The difficulty of this site is that greasy and charged surfaces sit side by side. Two helices present aromatic rings and aliphatic side chains that reward close packing, while acids and bases among them, and in the neighboring loops, demand partners of the opposite charge. A binder has to bury the first kind of surface without mismatching the second.

The target was a DUF4174 domain-containing protein from unclassified Paraglaciecola, and the binder was an antibody Fv with a heavy and a light chain. Both the structures and the effects on binding described here came out of a structure-prediction model; none was measured in a laboratory. Residues are numbered sequentially along each chain as shown.

Target sequence: MNKRGYVSWLMFLTGALSIGNTSAEDKLADFQWQHRVLITQLPSKDALAKWRAYFTYQQPDLAARKLVAFVQIDKTVYRLTPEQAQFTSVHLRQDILALLDRHPDTVLLIGLDGGIKEVYPLRDFSLEQVFADVDLMPMRKAEIGR

Starting binder: VH: EVQLQQSGPELVKPGASVKMSCKASGYDFFYRSMHWVKQKPGQGLEWIGYIMPFFGSIKYNEKFKGKATLTSDKSSSTAYMELSSLTSEDSAVYYCARGYDLDYWGQGTLVTVSA VL: DIVMTQSPATLSVTPGDRVSLSCRASQSVGEYVHWYRQKSHESPRLLIKYASKLHSGIPSRFSGSGSGSDFTLSINSVEPEDVGVYYCQNTKGDPLTFGSGTKLEIK

Computed backbone of the complex, before any changes:
Amino acid sequence: MNKRGYVSWLMFLTGALSIGNTSAEDKLADFQWQHRVLITQLPSKDALAKWRAYFTYQQPDLAARKLVAFVQIDKTVYRLTPEQAQFTSVHLRQDILALLDRHPDTVLLIGLDGGIKEVYPLRDFSLEQVFADVDLMPMRKAEIGR
Amino acid sequence: EVQLQQSGPELVKPGASVKMSCKASGYDFFYRSMHWVKQKPGQGLEWIGYIMPFFGSIKYNEKFKGKATLTSDKSSSTAYMELSSLTSEDSAVYYCARGYDLDYWGQGTLVTVSA
Amino acid sequence: DIVMTQSPATLSVTPGDRVSLSCRASQSVGEYVHWYRQKSHESPRLLIKYASKLHSGIPSRFSGSGSGSDFTLSINSVEPEDVGVYYCQNTKGDPLTFGSGTKLEIK
């Protein structure tokens, strides 16, 4: 039974999951029901500082929406802001890893329930669009009383 | 206070090019997209495209590819649009507008193409 | 391209009237619709974003509703300064597209 999965996100208010096997391997599971997650792949560390600067500038808006962001470079996953201990890609959920491997030119938005909500083209990526999409989610509307 | 100040009106001949400017103030120009919109006299609004200065990414409405060229300059906080191979169909007011929600608009640049 | 169809083309009203302006998308755009007002000889001004969110500084007499393909801008009690052309805009599709506008006039 997949506890993070369920049929309707309008009715999905529980974080109860199959306890025995997922949280120790999936480093992003710790964010479920507390944060929304952005994750993408970058070709090298040369772009990491630039992406951190962009996300640092937008940090108040990211924080207001409970957004945390990661980038995969080779087999290593880095948190953009704040900087934290990195982890290896083997600790990504298989559907996320498969999408990043097949489509390295995309950014994934993962909702509070752990579901993949949006897939953005990297070439057109903008936090403006992410904030708009998040603000239209039912759980976000409930957070701001709308 | 966010302001978008556009360059003055242009009277140009068919076949020429024109480059207009949109100077931003009151926010960090580098981290927000800038859009361009055309309005022929007495008519509606038509989206041309945008530039996102931070990534250097540019998107055009297919109708304006080859007609419009979008650029920006970080040091002056200025976005530019160049229109090439002008015809009478290019006579319009051209607006710059900030962000995907177009929350702030410039005052417009009138372009008149006349033989 | 997503076509945004506005009706009526012109709406003549008396100050104090409640009015509704219609906007219909040729295909579903979810809630990705903005509304603008353009007064004579002025730039457009954002009123409503994402179908129903009142933009900062816009009077509370303005409201928006709708989802999918049918959208409404409402003015609770029209004031003389509300004269102008109102545009809806698709912000989901590529390209971004505007409706043809509804002209609101007094009497």

In the starting model, the heavy chain covered target Lys50, Trp51, Tyr54 and Tyr57 and reached Asp124 and Glu128. The light chain sat over target Ala132, Asp133, Leu136 and Lys141. This design was the first current lead.

## Trial 1: light-chain Gly93Thr

The mutation replaced light-chain Gly93, in CDR-L3, with threonine. Predicted affinity decreased sharply, and the current lead stayed in place. Gly93 had made no lasting contact with the target, and the model could not place the variant with confidence, so there were no new contacts to read. The contacts therefore do not explain the loss. One possibility is that the bulkier threonine disturbed the loop itself.

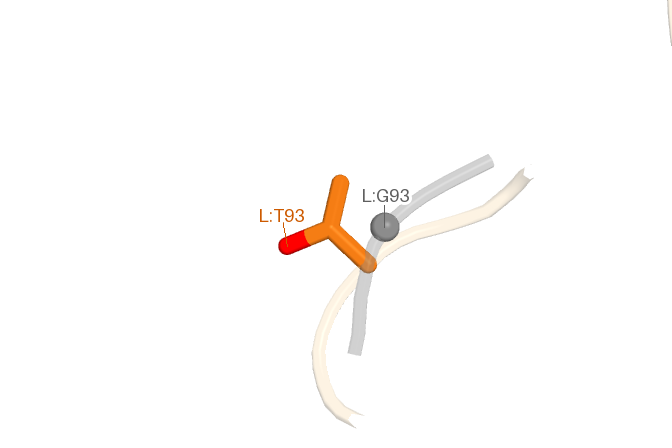
Close-up of light-chain Gly93Thr, with the old side chain gray and the new one orange; target residues are blue in such views, but none is close enough to be drawn here. In every panel, a dashed line is a polar contact in that particular model; the text goes by what most predictions agree on, which may be fewer bonds.

## Trial 2: heavy-chain Phe54Leu with light-chain Tyr32Glu

This pair changed CDR-H2 and CDR-L1 together. The predicted effect was strongly negative, and neither mutation was kept. Heavy-chain Phe54 had packed against target Lys50 and Tyr54, with its backbone hydrogen-bonded to Lys50. Light-chain Tyr32 had hydrogen-bonded to target Asp133 and packed on Leu136. No reliable pose emerged for the double variant. Glu32 would bring a negative charge toward Asp133, a likely source of repulsion, but the trial cannot divide the blame between the two changes.

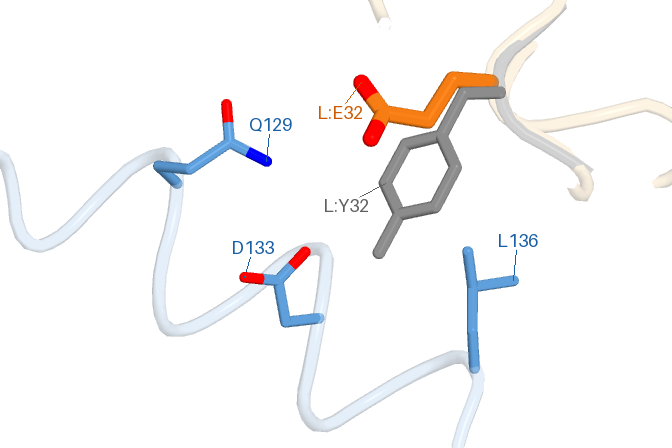
Close-up of light-chain Tyr32Glu, laid onto the earlier design's pose, with target Gln129, Asp133 and Leu136.

## Trial 3: heavy-chain Tyr31Phe

Taking the hydroxyl off heavy-chain Tyr31, in CDR-H1, was predicted to make binding much worse, so tyrosine was retained. Its ring had packed on target Tyr54 and Tyr57. Phenylalanine keeps an aromatic ring, yet the model lost confidence in the pose. The loss of the polar hydroxyl may matter, although the original contacts showed no hydrogen bond from it to the target.

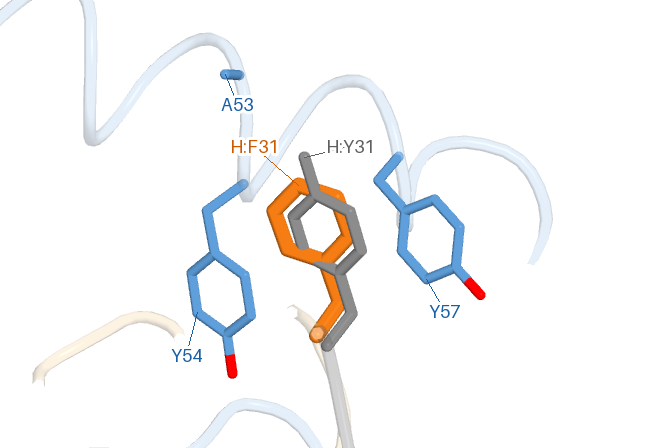
Close-up of heavy-chain Tyr31Phe with target Ala53, Tyr54 and Tyr57.

## Trial 4: heavy-chain Tyr31Phe with heavy-chain Ser33Gly

Here the same Tyr31 mutation was joined by a second one in CDR-H1. The variant was predicted to bind worse than the current lead, which remained unchanged. Phe31 packed on target Tyr54 and Tyr57 and added Ala53, but Gly33 lost the hydrogen bond that Ser33 had made to target Glu128. Elsewhere, heavy-chain Phe54 gained packing on Trp51, and heavy-chain Tyr100 gained hydrogen bonds to Glu128, through its backbone, and to Gln129. Those gains did not rescue the prediction. Glycine has no side chain with which to replace serine's polar contact, a plausible part of the cost.

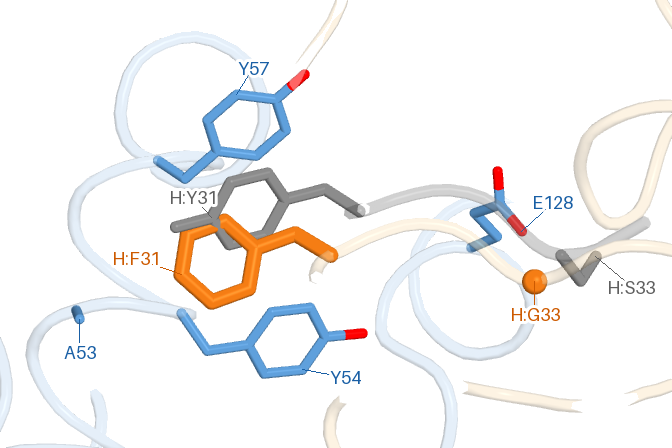
Close-up of heavy-chain Tyr31Phe and Ser33Gly with target Ala53, Tyr54, Tyr57 and Glu128.

## Trial 5: heavy-chain Gly99His with heavy-chain Tyr100Ser

Both mutations fell in CDR-H3. Predicted affinity dropped by a large margin, and the pair was set aside. Gly99 had only grazed target Glu128, while Tyr100 had made slight contact with Glu128 and Gln129. The variant's placement was too uncertain to show what replaced them. The added bulk at position 99 and the lost aromatic ring at position 100 are both possible causes, and this trial does not separate them.

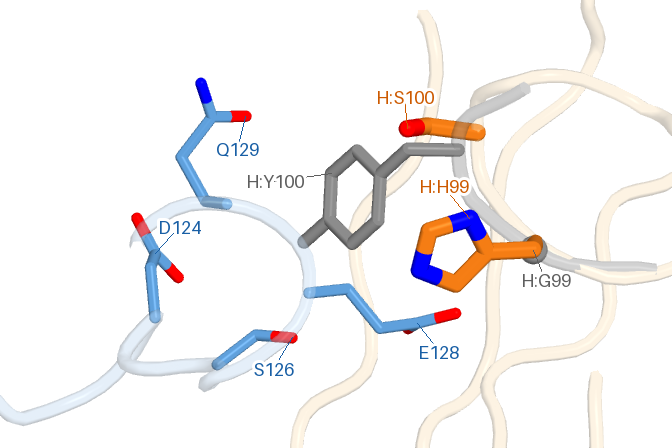
Close-up of heavy-chain Gly99His and Tyr100Ser, laid onto the earlier design's pose, with target Asp124, Ser126, Glu128 and Gln129.

## Trial 6: heavy-chain Asp28Leu

This mutation exchanged a charged side chain in CDR-H1 for a greasy one. It was predicted to bind worse, and Asp28 was kept. Asp28 had packed against target Tyr57; with leucine the model offered no trustworthy pose. Leucine could in principle also pack on a tyrosine, so the missing negative charge is the likelier problem, though the recorded contacts do not prove it.

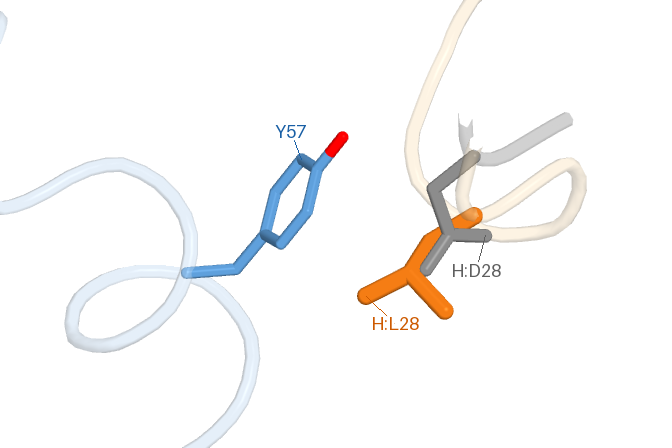
Close-up of heavy-chain Asp28Leu with target Tyr57.

## Trial 7: heavy-chain Tyr31Phe with light-chain Lys53Val

The Tyr31 mutation returned, now alongside a change in CDR-L2. The predicted effect was negative, and the current lead stood. Phe31 again packed on target Ala53, Tyr54 and Tyr57, and heavy-chain Asp28 gained a backbone hydrogen bond to Tyr57. On the light chain, Lys53 had lain at the margin near target Asp135, and Val53 made equally faint contact with Arg146. The visible contacts were largely maintained or improved, so they do not account for the decline.

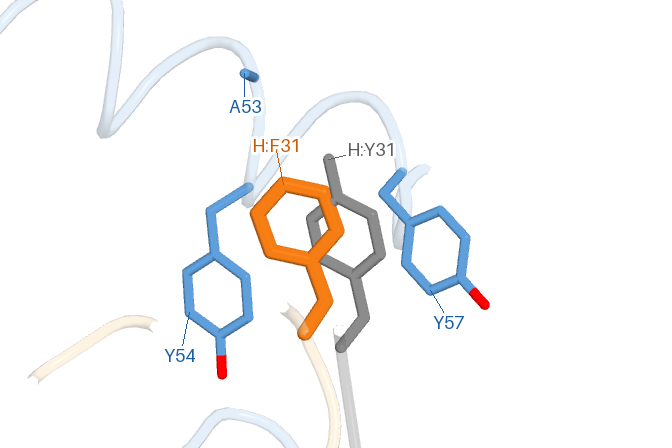
Close-up of heavy-chain Tyr31Phe with target Ala53, Tyr54 and Tyr57.

## Trial 8: light-chain Lys53Asp

Reversing the charge at light-chain position 53 left predicted affinity about the same, and the mutation was not carried forward. Lys53 had touched target Asp135 only lightly, whereas Asp53 formed a salt bridge with target Arg146. The opposite charges match well, but this peripheral bridge apparently added little overall.

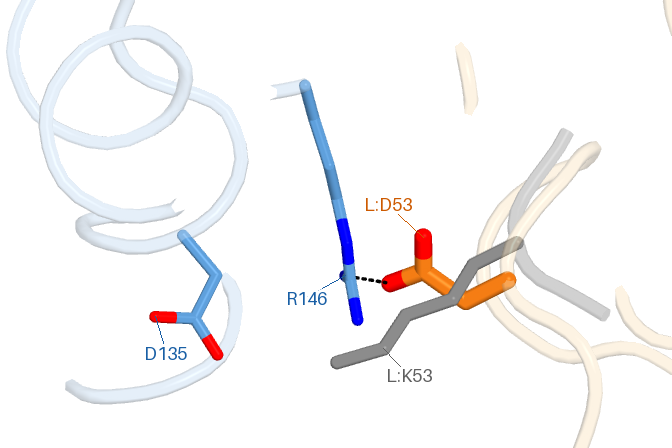
Close-up of light-chain Lys53Asp with target Asp135 and Arg146.

## Trial 9: heavy-chain Gly99His

Tested alone, this CDR-H3 mutation was predicted to bind far worse, and glycine stayed. The original residue had made only marginal contact with target Glu128, and the histidine variant gave no dependable pose. This shows that Gly99His was damaging without any change at Tyr100. Histidine's extra bulk may not be tolerated at this position.

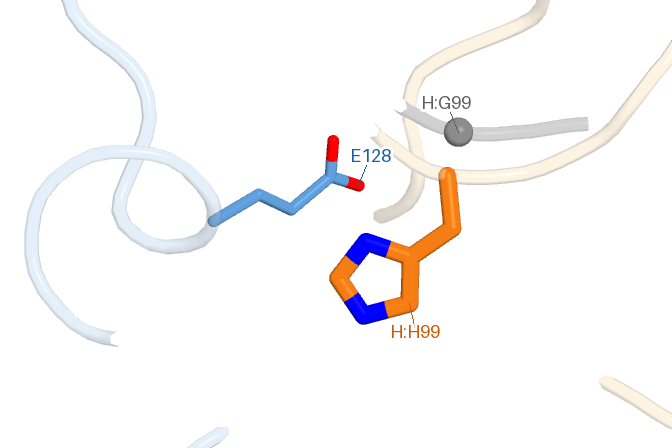
Close-up of heavy-chain Gly99His with target Glu128.

## Trial 10: heavy-chain Phe55Asp

An acid replaced an aromatic ring in CDR-H2. Predicted affinity fell steeply, and Phe55 was retained. It had packed on target Trp51, Tyr54 and Phe125, and the model could not settle the aspartate variant against the target. A small charged side chain is a poor substitute for a ring in such aromatic surroundings, which probably explains the loss.

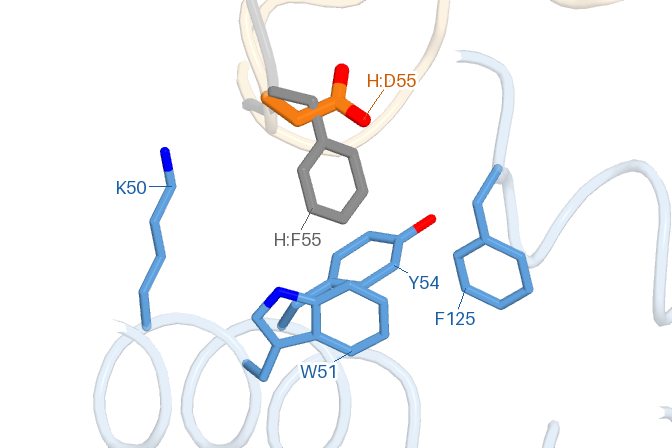
Close-up of heavy-chain Phe55Asp, laid onto the earlier design's pose, with target Lys50, Trp51, Tyr54 and Phe125.

## Trial 11: heavy-chain Ser33Asp with light-chain Glu31Tyr

These mutations altered a polar contact on each chain. The predicted effect was negative and large, and both were dropped. Ser33 had hydrogen-bonded to target Glu128; light-chain Glu31 had packed on Leu136 and formed a salt bridge with Lys141. The new pose was not resolved with confidence. Asp33 would set one acid near another, while Tyr31 could not supply the lost negative charge, so either change could have contributed.

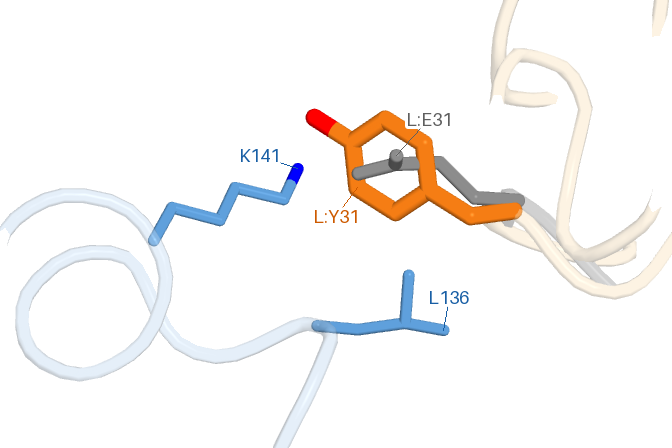
Close-up of light-chain Glu31Tyr, laid onto the earlier design's pose, with target Leu136 and Lys141.

## Trial 12: heavy-chain Phe54Arg

Putting arginine at heavy-chain position 54 was predicted to weaken binding greatly, and phenylalanine was kept. Phe54 had rested on target Lys50 and Tyr54, with a backbone hydrogen bond to Lys50. The arginine variant had no clear pose. A second positive charge close to Lys50 is a reasonable suspect.

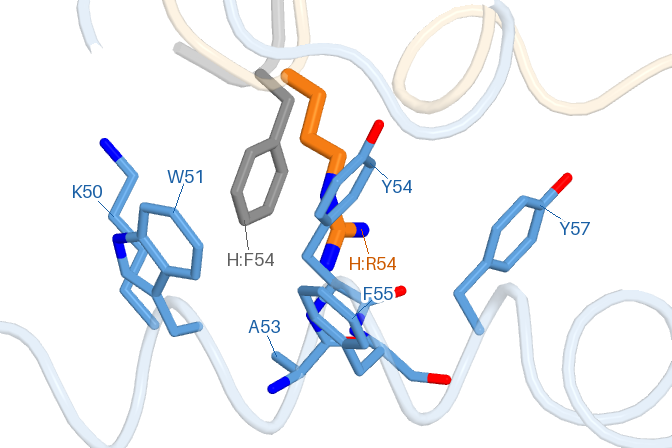
Close-up of heavy-chain Phe54Arg, laid onto the earlier design's pose, with target Lys50, Trp51, Ala53, Tyr54, Phe55 and Tyr57.

## Trial 13: heavy-chain Gly99Ile with light-chain Tyr32Phe

This trial enlarged Gly99 in CDR-H3 and removed a hydroxyl in CDR-L1. It was predicted to bind far worse, so neither mutation entered the current lead. Gly99 had only brushed target Glu128, while light-chain Tyr32 had hydrogen-bonded to Asp133 and packed on Leu136. Again the pose was uncertain. Phenylalanine cannot make tyrosine's side-chain hydrogen bond, but the bulky isoleucine may have done as much harm or more.

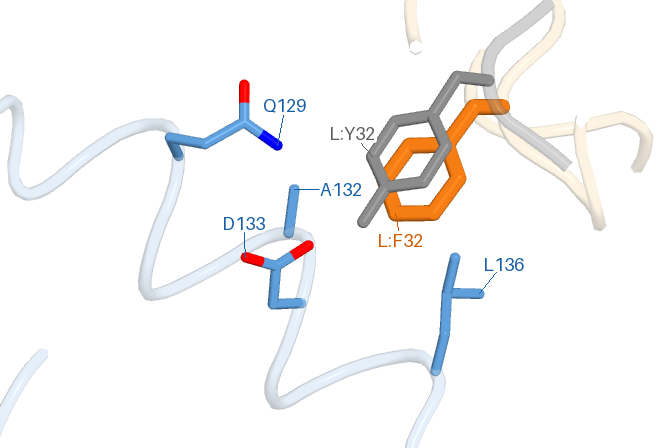
Close-up of light-chain Tyr32Phe with target Gln129, Ala132, Asp133 and Leu136.

## Trial 14: heavy-chain Ser33Thr

Threonine replaced serine in CDR-H1, and predicted affinity increased. The variant became the current lead. Ser33 had made a hydrogen bond to target Glu128; Thr33 kept that bond and added one from its backbone to the same residue. Threonine retains the hydroxyl that suits an acidic partner, which probably helped preserve the contact.

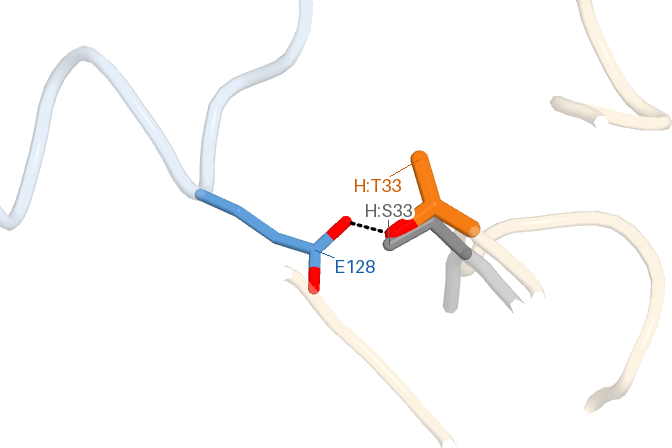
Close-up of heavy-chain Ser33Thr with target Glu128.

## Trial 15: heavy-chain Phe54Val

With Thr33 in place, valine was tried at heavy-chain position 54. It was predicted to bind far better, and it joined Thr33 in the current lead. Val54 still packed on target Lys50 and Tyr54, although the backbone hydrogen bond to Lys50 disappeared. Nearby, heavy-chain Met52 gained packing on Ser126, Phe55 traded Phe125 for Lys50, and Tyr100 gained a backbone hydrogen bond to Glu128. A smaller hydrophobic side chain may have let the surrounding residues settle more favorably.

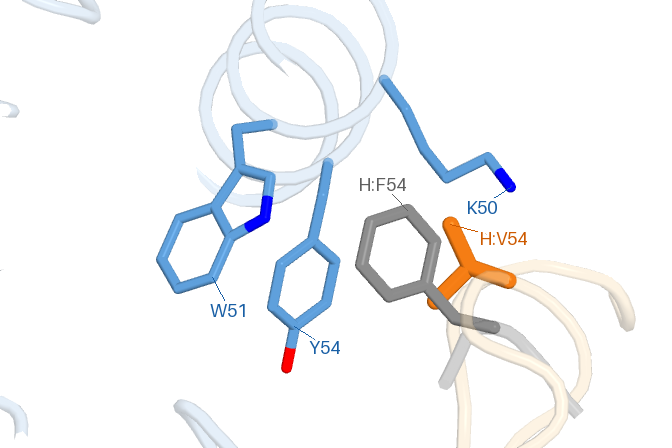
Close-up of heavy-chain Phe54Val with target Lys50, Trp51 and Tyr54.

## Trial 16: heavy-chain Arg32Tyr with light-chain Tyr32Lys

One mutation removed a positive charge from CDR-H1 and the other introduced one in CDR-L1. Predicted affinity was essentially unchanged, and the current lead was not replaced. Heavy-chain Arg32 gave up its packing and salt bridge with target Glu128, and Tyr32 packed on Tyr57 instead. Light-chain Lys32 exchanged a hydrogen bond to Asp133 for a salt bridge and still packed on Leu136. Heavy-chain Val54 and Phe55 both lost packing on Lys50. The favorable charge pairing at Asp133 may have offset losses elsewhere, but the separate effects remain unknown.

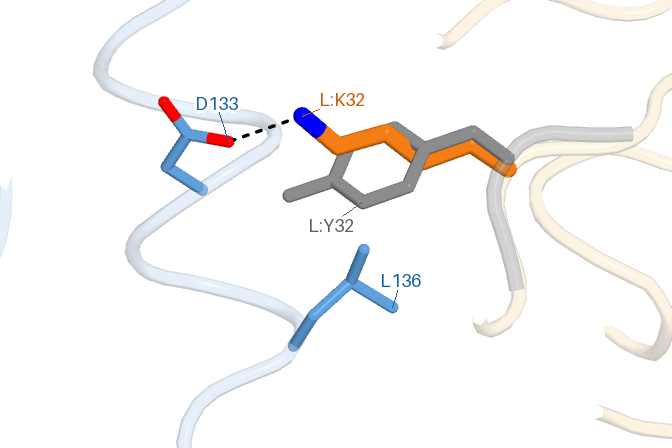
Close-up of light-chain Tyr32Lys with target Asp133 and Leu136.

## Trial 17: heavy-chain Met52Leu with light-chain Lys53Val

This pair combined a hydrophobic exchange in CDR-H2 with the loss of a charge in CDR-L2. The predicted effect was positive, and both mutations were carried into the current lead. Met52 had packed on target Tyr54 and Ser126; Leu52 kept only Ser126. Light-chain Val53 packed on Arg146, where Lys53 had barely met Asp135. Heavy-chain Tyr50 also gained a side-chain hydrogen bond to the backbone of Asp124. Removing a positive charge near Arg146 may have helped, but the gain belongs to the pair.

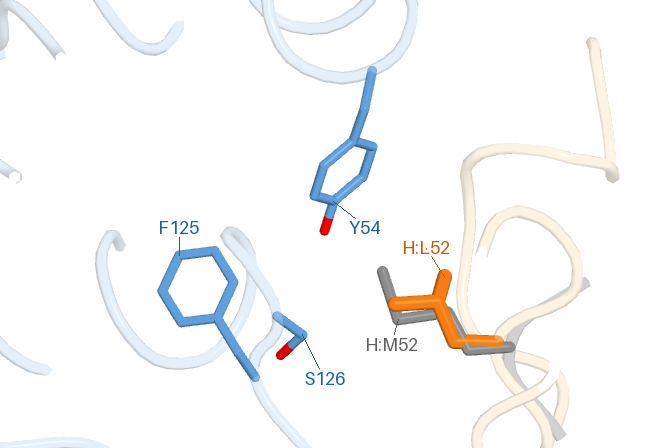
Close-up of heavy-chain Met52Leu with target Tyr54, Phe125 and Ser126.

## What this target wants from a binder

The last variant was the best overall, and it was predicted to bind far better than the starting design. It carried heavy-chain Ser33Thr, Met52Leu and Phe54Val, together with light-chain Lys53Val.

Final binder: VH: EVQLQQSGPELVKPGASVKMSCKASGYDFFYRTMHWVKQKPGQGLEWIGYILPVFGSIKYNEKFKGKATLTSDKSSSTAYMELSSLTSEDSAVYYCARGYDLDYWGQGTLVTVSA VL: DIVMTQSPATLSVTPGDRVSLSCRASQSVGEYVHWYRQKSHESPRLLIKYASVLHSGIPSRFSGSGSGSDFTLSINSVEPEDVGVYYCQNTKGDPLTFGSGTKLEIK

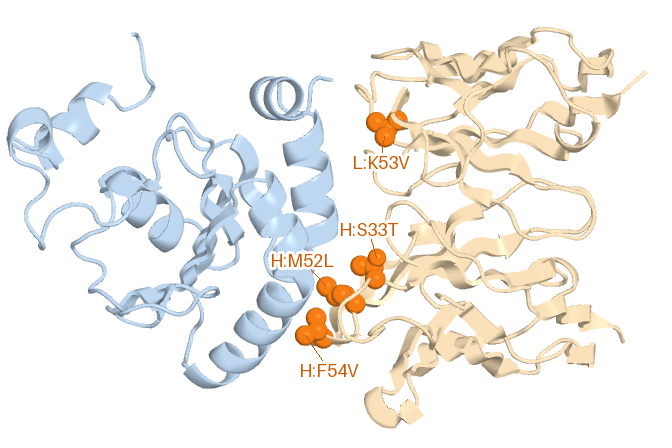
The whole final complex, with the target pale blue, the binder pale orange and the side chains that differ from the start shown as orange spheres.

The predictions favor a heavy chain that packs on the first helix and satisfies the acids beside it. Position 31 favored tyrosine over phenylalanine, even where the packing survived. Position 33 favored a small side chain with a hydroxyl, threonine above serine, facing target Glu128. At position 54, compact, uncharged valine did best against Lys50 and Tyr54; arginine is best avoided, while leucine was never judged alone. Position 55 called for an aromatic ring rather than an acid. Asp28 was preferable to leucine, and Gly99 should stay small, since histidine alone was harmful.

On the light chain, Tyr32 paired well with target Asp133 and Leu136. Lysine there may be tolerated, but an acid looks risky; both were tested only in combination. Glu31 suits Lys141 by charge, though its replacement was not isolated either. Position 53 seems more forgiving: aspartate was neutral, and valine appeared in both a losing and a winning pair. Gly93 is best left alone. Heavy-chain Lys59, paired with Asp124 at the start and at the end, is a sensible contact to keep, although it was never tested.

Overall, the predictions favor hydrophobic side chains of the right size over the aromatic patch, hydroxyls or opposite charges facing the acids, and no added bulk at the two glycines. A new contact was not enough by itself: several variants gained contacts without any gain in predicted affinity.